User: The target is bacterial 7,8-dihydroneopterin aldolase: MEDYIDIKNIEVSCIVGINPEEKIKKQPLIINLTLYVSFLNVSDTDNVEDTVDYSSIASDIKDFVSKSKFNLIEALAAKIAKNILTNEKIKKAKVEVIKPLASSTSENISVVVTRENF

The starting nanobody, numbered sequentially like the target, is: EVQLLESGGGEVQPGGSLRLSCAASGFTIFENMMHWYRQAPGKQREWVSTINVFGLIRYAESVKGRFTISRDNAKNTLYLQMSSLRAEDTAVYYCARDDPDRPGLLVWGQGTLVTVKP

Modelled complex:
């Protein structure tokens, strides 16, 4: 079993989608992360330098996504996952992006992308 | 069209400094993971540094503490500040980003030559 960190309910609005009305009005997204990291050093040292800075990751994602203009949420999810893996402490990243359906008041579409360093 | 144009290469004495620039057009560097690579004569191209969309930075062990990657979003330009240069740093330096059409491949600039003379 691998150790992981869940960061849930990252709320951010951005321009996303292919419909003309979606290109001029920000839509709310919910982003969920599962970050696979080892806790071995942290359990021995209790040192913040030995772990992943979770609050900075969430803040960085909000900042990036709010300025982005992707056509597809799967492309957005893949971009987030790939960039999370620049952090050497993160071995695998699962990214879920939840978006309301364009023609629905209550339905959402959710995509999940998993990427890992080999 | 996506283009990367490196500049700032030249001849320098050991221990000297140079700043390389990579002007990007056809895309926004802020939205893309950006890299520096180098290729010494007769050798394979090797990774030097990466900055991701969140601003997280990695360096090859051989350049840590001597090179600094940065970007200027207003100028759409990537930089590599090189200091404490050594003879083994002589190479053609390339900036790169992921190929948007071919996953796993990179789009390269033309390169700029750095020569560290004895």

Model: All structures here are computed, so every effect on binding is a prediction rather than a measurement.

User: The nanobody's N32, in CDR1, grazes target K79. Does the N32S variant bind less or more avidly?

Model: Far less avidly, by prediction, with no reliable binding arrangement. So slight a contact doesn't explain the loss. The starting design remains the parent.

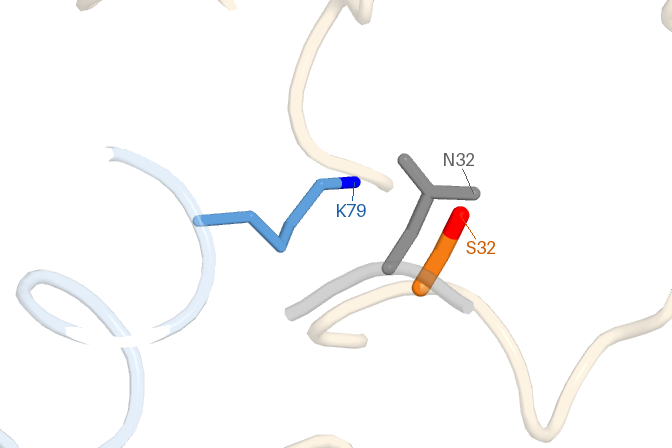
N32S beside target K79, with the old side chain gray, the new one orange and target residues blue. In every panel, a dashed line is a polar contact in that particular model; the text goes by what most predictions agree on, which may be fewer bonds.

User: M33 rests against target K82 and N83, while N52 in CDR2 hydrogen-bonds to target T86 and the N83 backbone. Would M33A/N52G be a step backward?

Model: Yes, predicted binding worsens sharply. Trimming both side chains probably sacrifices packing and hydrogen bonds, though their effects can't be separated.

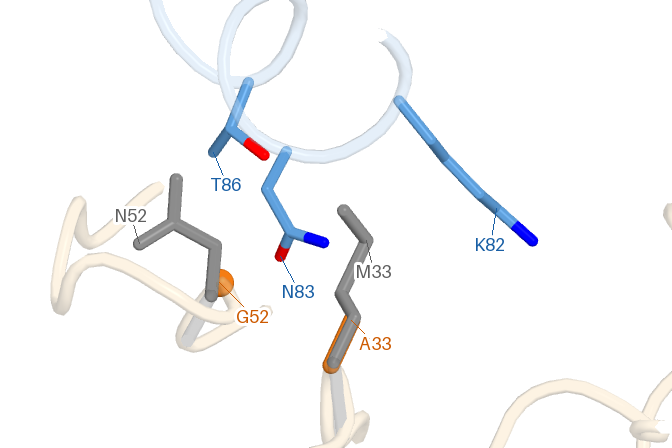
M33A/N52G overlaid on the parent's pose, with target K82, N83 and T86.

User: F54 sits against target D60, I61, F64, N83 and I84, and R58 forms a salt bridge with target E88. Is F54H/R58Q worth pursuing?

Model: No, it is predicted to bind much worse. Histidine may be too polar for this largely hydrophobic helical patch, and glutamine lacks the charge that complements E88.

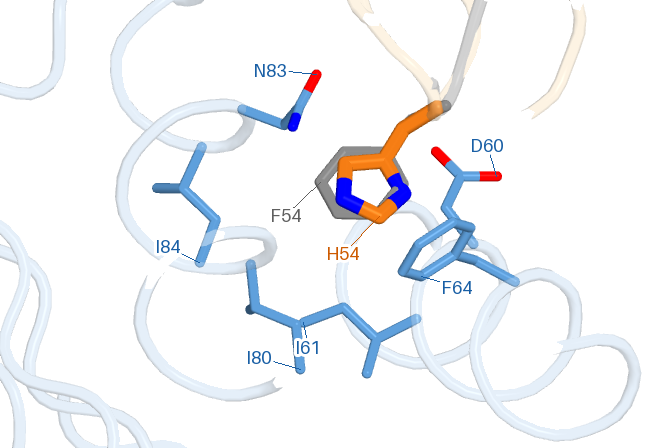
F54H overlaid on the parent's pose, near target I61, F64 and I84.

User: V53 touches target F64 and N83, and R58 lies against target T86 and E88. Is binding lower or higher after V53W/R58H?

Model: Far lower in the prediction. Tryptophan may overfill valine's space, while the shorter, mostly neutral histidine is unlikely to keep the salt bridge.

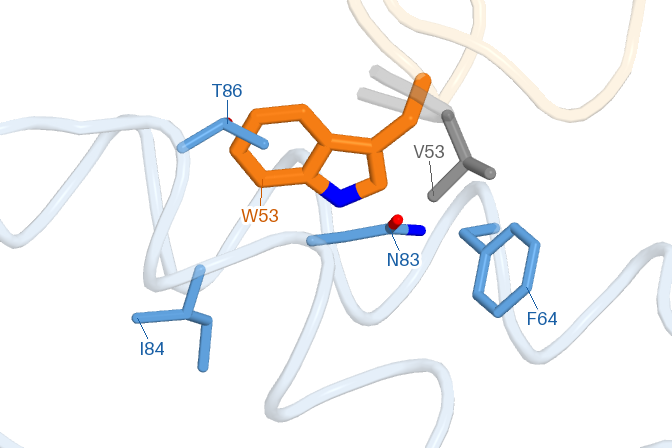
V53W with target F64, N83, I84 and T86.

User: What does F54W, on the patch around target I61, F64 and I84, do to the strength of the complex?

Model: It is predicted to strengthen it. Tryptophan touches the same target residues, and its larger ring plausibly covers them more fully. The gain comes despite N52 losing its hydrogen bond to target T86. This variant becomes the parent.

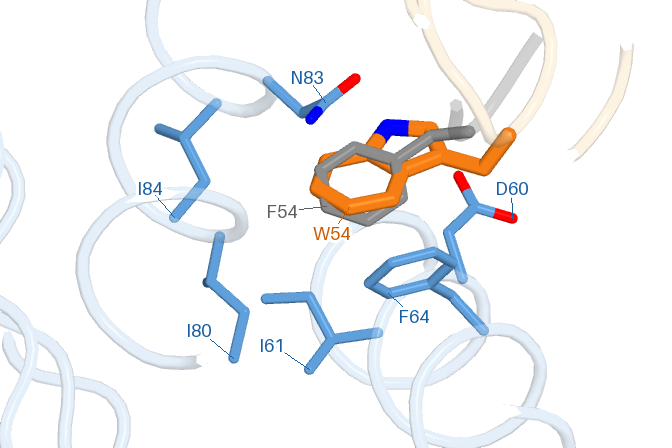
F54W among target D60, I61, F64, N83 and I84.

User: W54 now covers that patch, and L56 leans on target T86 and N87. How would you characterise the effect of W54P/L56N?

Model: Very unfavourable: modelled binding suffers badly. Proline removes the aromatic surface and may distort CDR2, while asparagine gives up leucine's nonpolar packing.

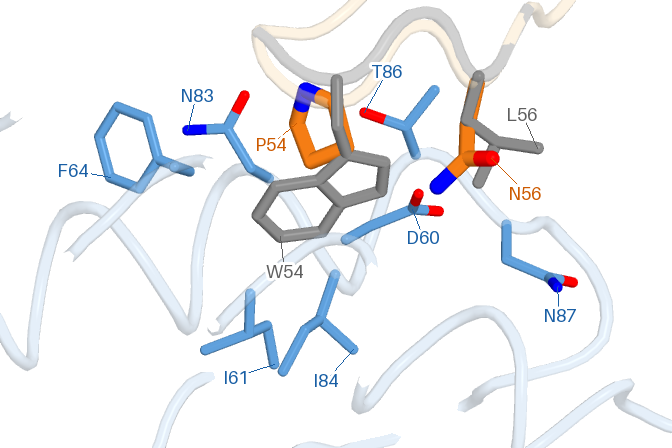
W54P/L56N placed on the parent's pose, with target I61, F64, T86 and N87.

User: N52 still touches target T86 and bonds to the N83 backbone. Does N52H bind less or more avidly than the parent?

Model: Much less avidly, the prediction says. A ring probably cannot match asparagine's hydrogen-bond geometry so close to the target's backbone.

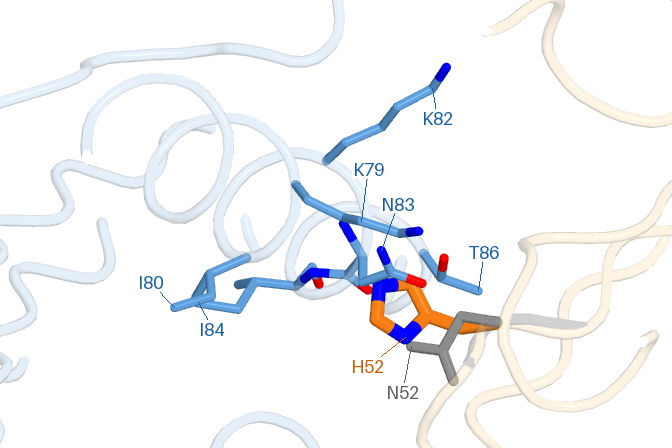
N52H placed on the parent's pose, near target K82, N83 and T86.

User: Would W54N, changing the residue that covers target I61, F64 and I84, be a step backward?

Model: Yes, computed binding worsens greatly. A small amide presumably leaves those hydrophobic side chains exposed, suggesting that their burial helps hold the complex together.

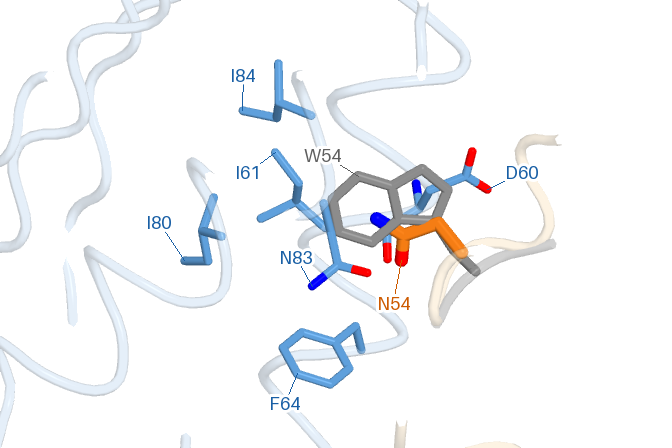
W54N superimposed on the parent's pose, with target I61, F64 and I84.

User: L56 and R58 together cover target T86, N87 and E88. Is L56D/R58Y worth pursuing?

Model: No, it is expected to bind far worse. Adding a negative charge while removing a positive one near E88 may turn attraction into repulsion.

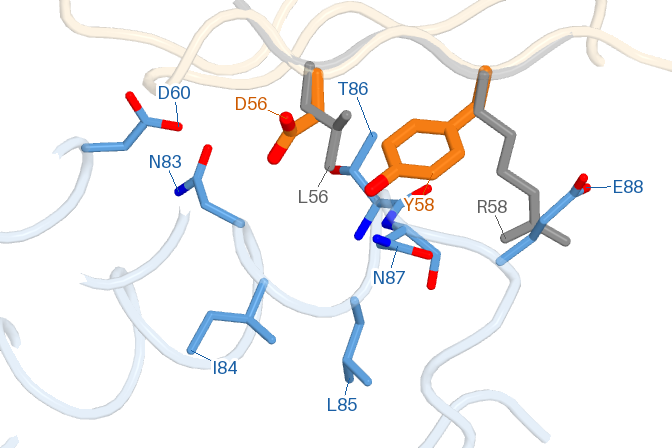
L56D/R58Y superimposed on the parent's pose, with target T86, N87 and E88.

User: N32 brushes target K79, and R58 pairs with target E88. Is binding lower or higher after N32Y/R58Q?

Model: Predicted binding is much lower. Losing the salt bridge is a plausible cause, since each variant replacing R58 fares badly, but each also carries a second mutation.

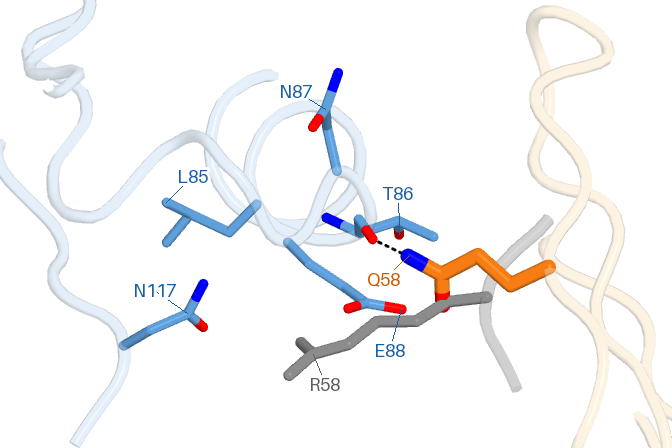
R58Q near target T86, N87, E88 and N117.

User: V53 contacts target F64 and N83, whereas P100 in CDR3 has no lasting contact. What does V53I/P100D do to the complex?

Model: It strengthens the modelled complex and becomes the parent. I53 keeps valine's contacts, including the hydrogen bond from its backbone to target N83, and D100 just reaches target K79. W54 gains a hydrogen bond to the target's D60 backbone but loses contact with F64. Either fuller packing or an acidic group near lysine could account for the gain.

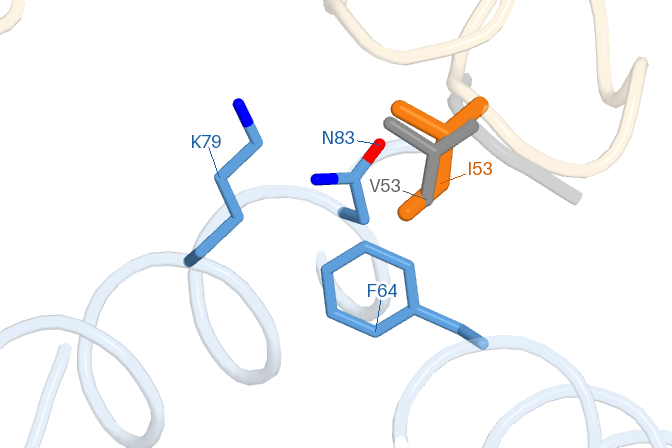
V53I with target F64, K79 and N83.

User: M33 lies along target K82 and N83. How would you characterise M33N?

Model: Strongly unfavourable for predicted binding. Methionine's long, flexible side chain probably fits against the hydrocarbon part of K82 in a way that short, polar asparagine cannot.

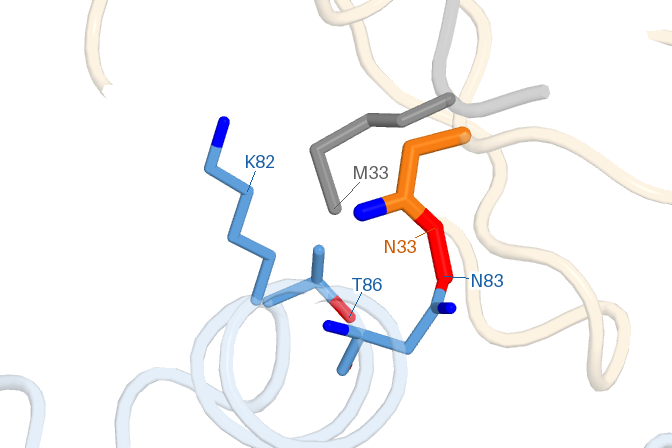
M33N beside target K82, N83 and T86.

User: Returning to N52 and its bond to the target's N83 backbone, does N52F bind less or more avidly?

Model: Far less avidly, as modelled. Phenylalanine's side chain cannot make that bond and, like histidine, is likely too bulky here.

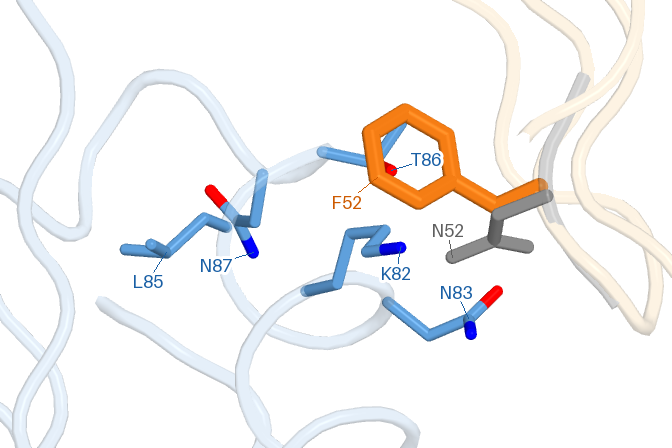
N52F set onto the parent's pose, near target K82, N83 and T86.

User: Would M33D, at the position touching target K82 and N83, be a step backward?

Model: Yes, a large one in predicted binding. Aspartate could in principle pair with lysine, but the charge apparently cannot make up for methionine's reach and packing.

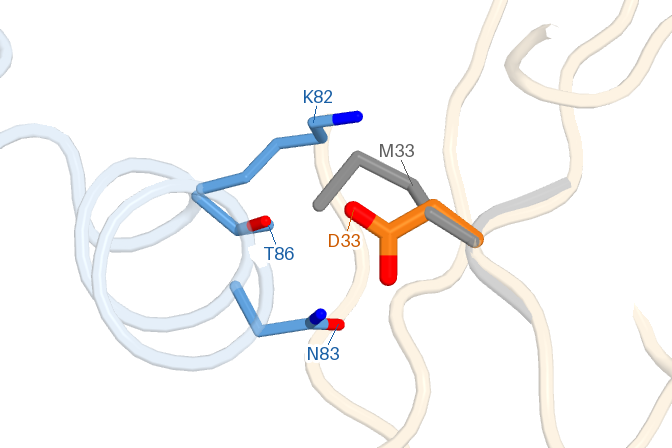
M33D set onto the parent's pose, with target K82, N83 and T86.

User: D98 in CDR3 rests against target K82 and forms a salt bridge with it. Is D98Y worth pursuing?

Model: No, its computed binding is far worse. This single mutation suggests that the charge pair matters, although tyrosine's bulk may also interfere.

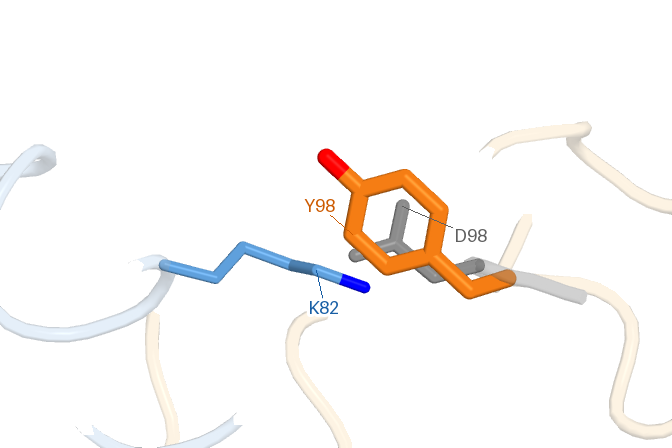
D98Y overlaid on the parent's pose, beside target K82.

User: N52 bonds to the target's backbone at N83, and W54 does so at D60. Is binding lower or higher after N52S/W54F?

Model: Lower in the prediction, so the parent stays. Serine keeps the bond to N83, suggesting that a small polar residue can fit. F54 loses the bond to D60 but picks up target F64 and I80, while the nanobody's T50 and L56 reach target T86 and I84, respectively. The decline agrees with the earlier preference for tryptophan, though serine may contribute.

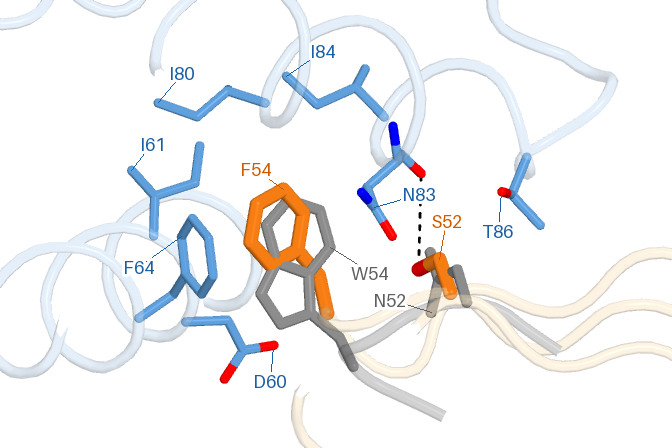
N52S/W54F with target D60, F64, I80, N83 and T86.

User: In this parent, N32 hydrogen-bonds to target K79, and I53 touches target F64 and N83. What does N32F/I53V do to the complex?

Model: It is predicted to strengthen it, and both mutations are kept. F32 only skims K79, and V53 retains isoleucine's contacts. W54 regains target F64 while giving up its bond to D60. These contacts don't readily explain the gain, and neither mutation is tested alone.

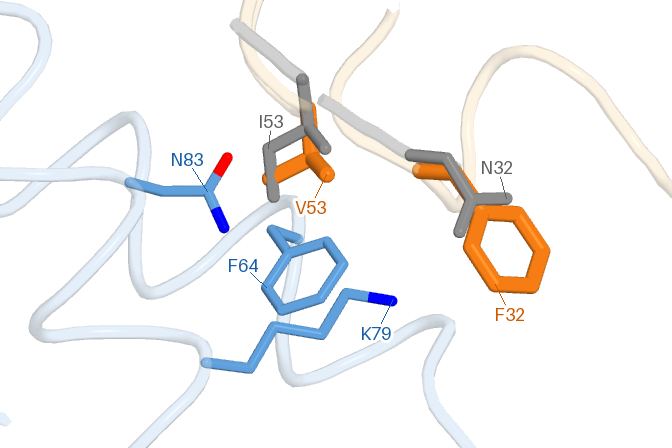
N32F/I53V with target F64, K79 and N83.

User: N52 meets target N83 and T86, and W54 covers the patch around target I61. How would you characterise N52T/W54R?

Model: Unfavourable: predicted binding suffers greatly. Arginine brings charge onto a mostly hydrophobic surface, and branched threonine may fit poorly against N83. Either could be responsible.

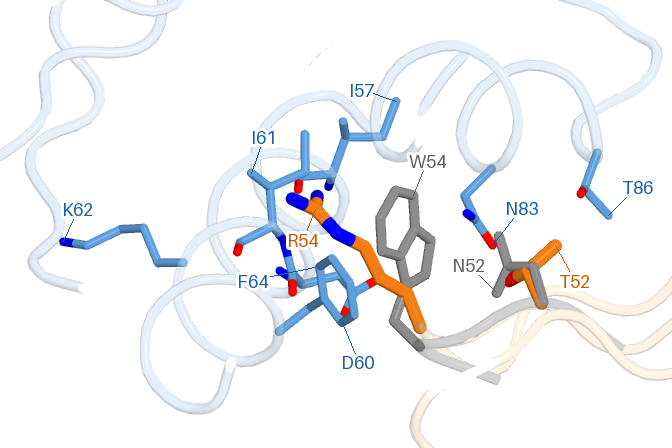
N52T/W54R overlaid on the parent's pose, with target D60, I61, F64, N83 and T86.

User: Which design comes out best overall?

Model: The one carrying N32F/F54W/P100D. It is predicted to bind far better than the start, with moderate confidence in its interface: EVQLLESGGGEVQPGGSLRLSCAASGFTIFEFMMHWYRQAPGKQREWVSTINVWGLIRYAESVKGRFTISRDNAKNTLYLQMSSLRAEDTAVYYCARDDDDRPGLLVWGQGTLVTVKP

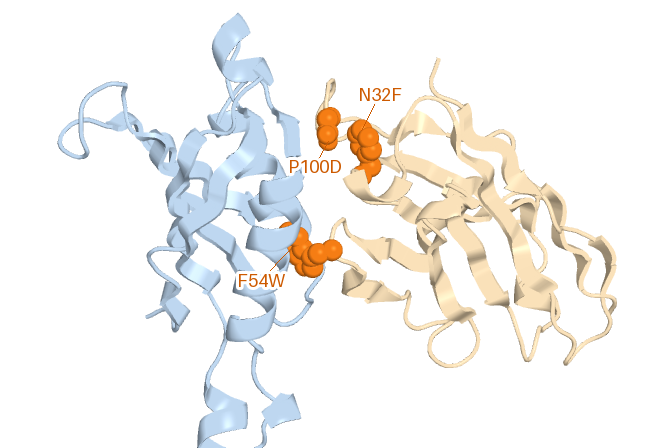
The whole final complex, with the target pale blue, the nanobody pale orange and side chains that differ from the start as orange spheres.

User: What does this target want from a binder?

Model: The predictions favour a large aromatic at binder position 54, preferably tryptophan, over target I61, F64 and I84. Beside it, they favour compact residues around target N83: asparagine at 52 to bond with its backbone, and valine or isoleucine at 53. The nonpolar M33 and L56 extend the packing to target K82, T86 and N87. Phenylalanine is accommodated at 32, though its role is unclear.

Complementary charges surround this core. In the final model, the binder's D98 pairs with target K82, and D100 with target K79. Target E88 forms its salt bridge with the nanobody's framework K64, while R58 still lies against target T86 and E88.

The predictions disfavour rings at 52, short polar residues at 33, loss of the large hydrophobic ring at 54 and tyrosine in place of D98. Tryptophan at 53, polar residues at 56 and replacements for R58 also look costly, though that evidence comes only from paired mutations.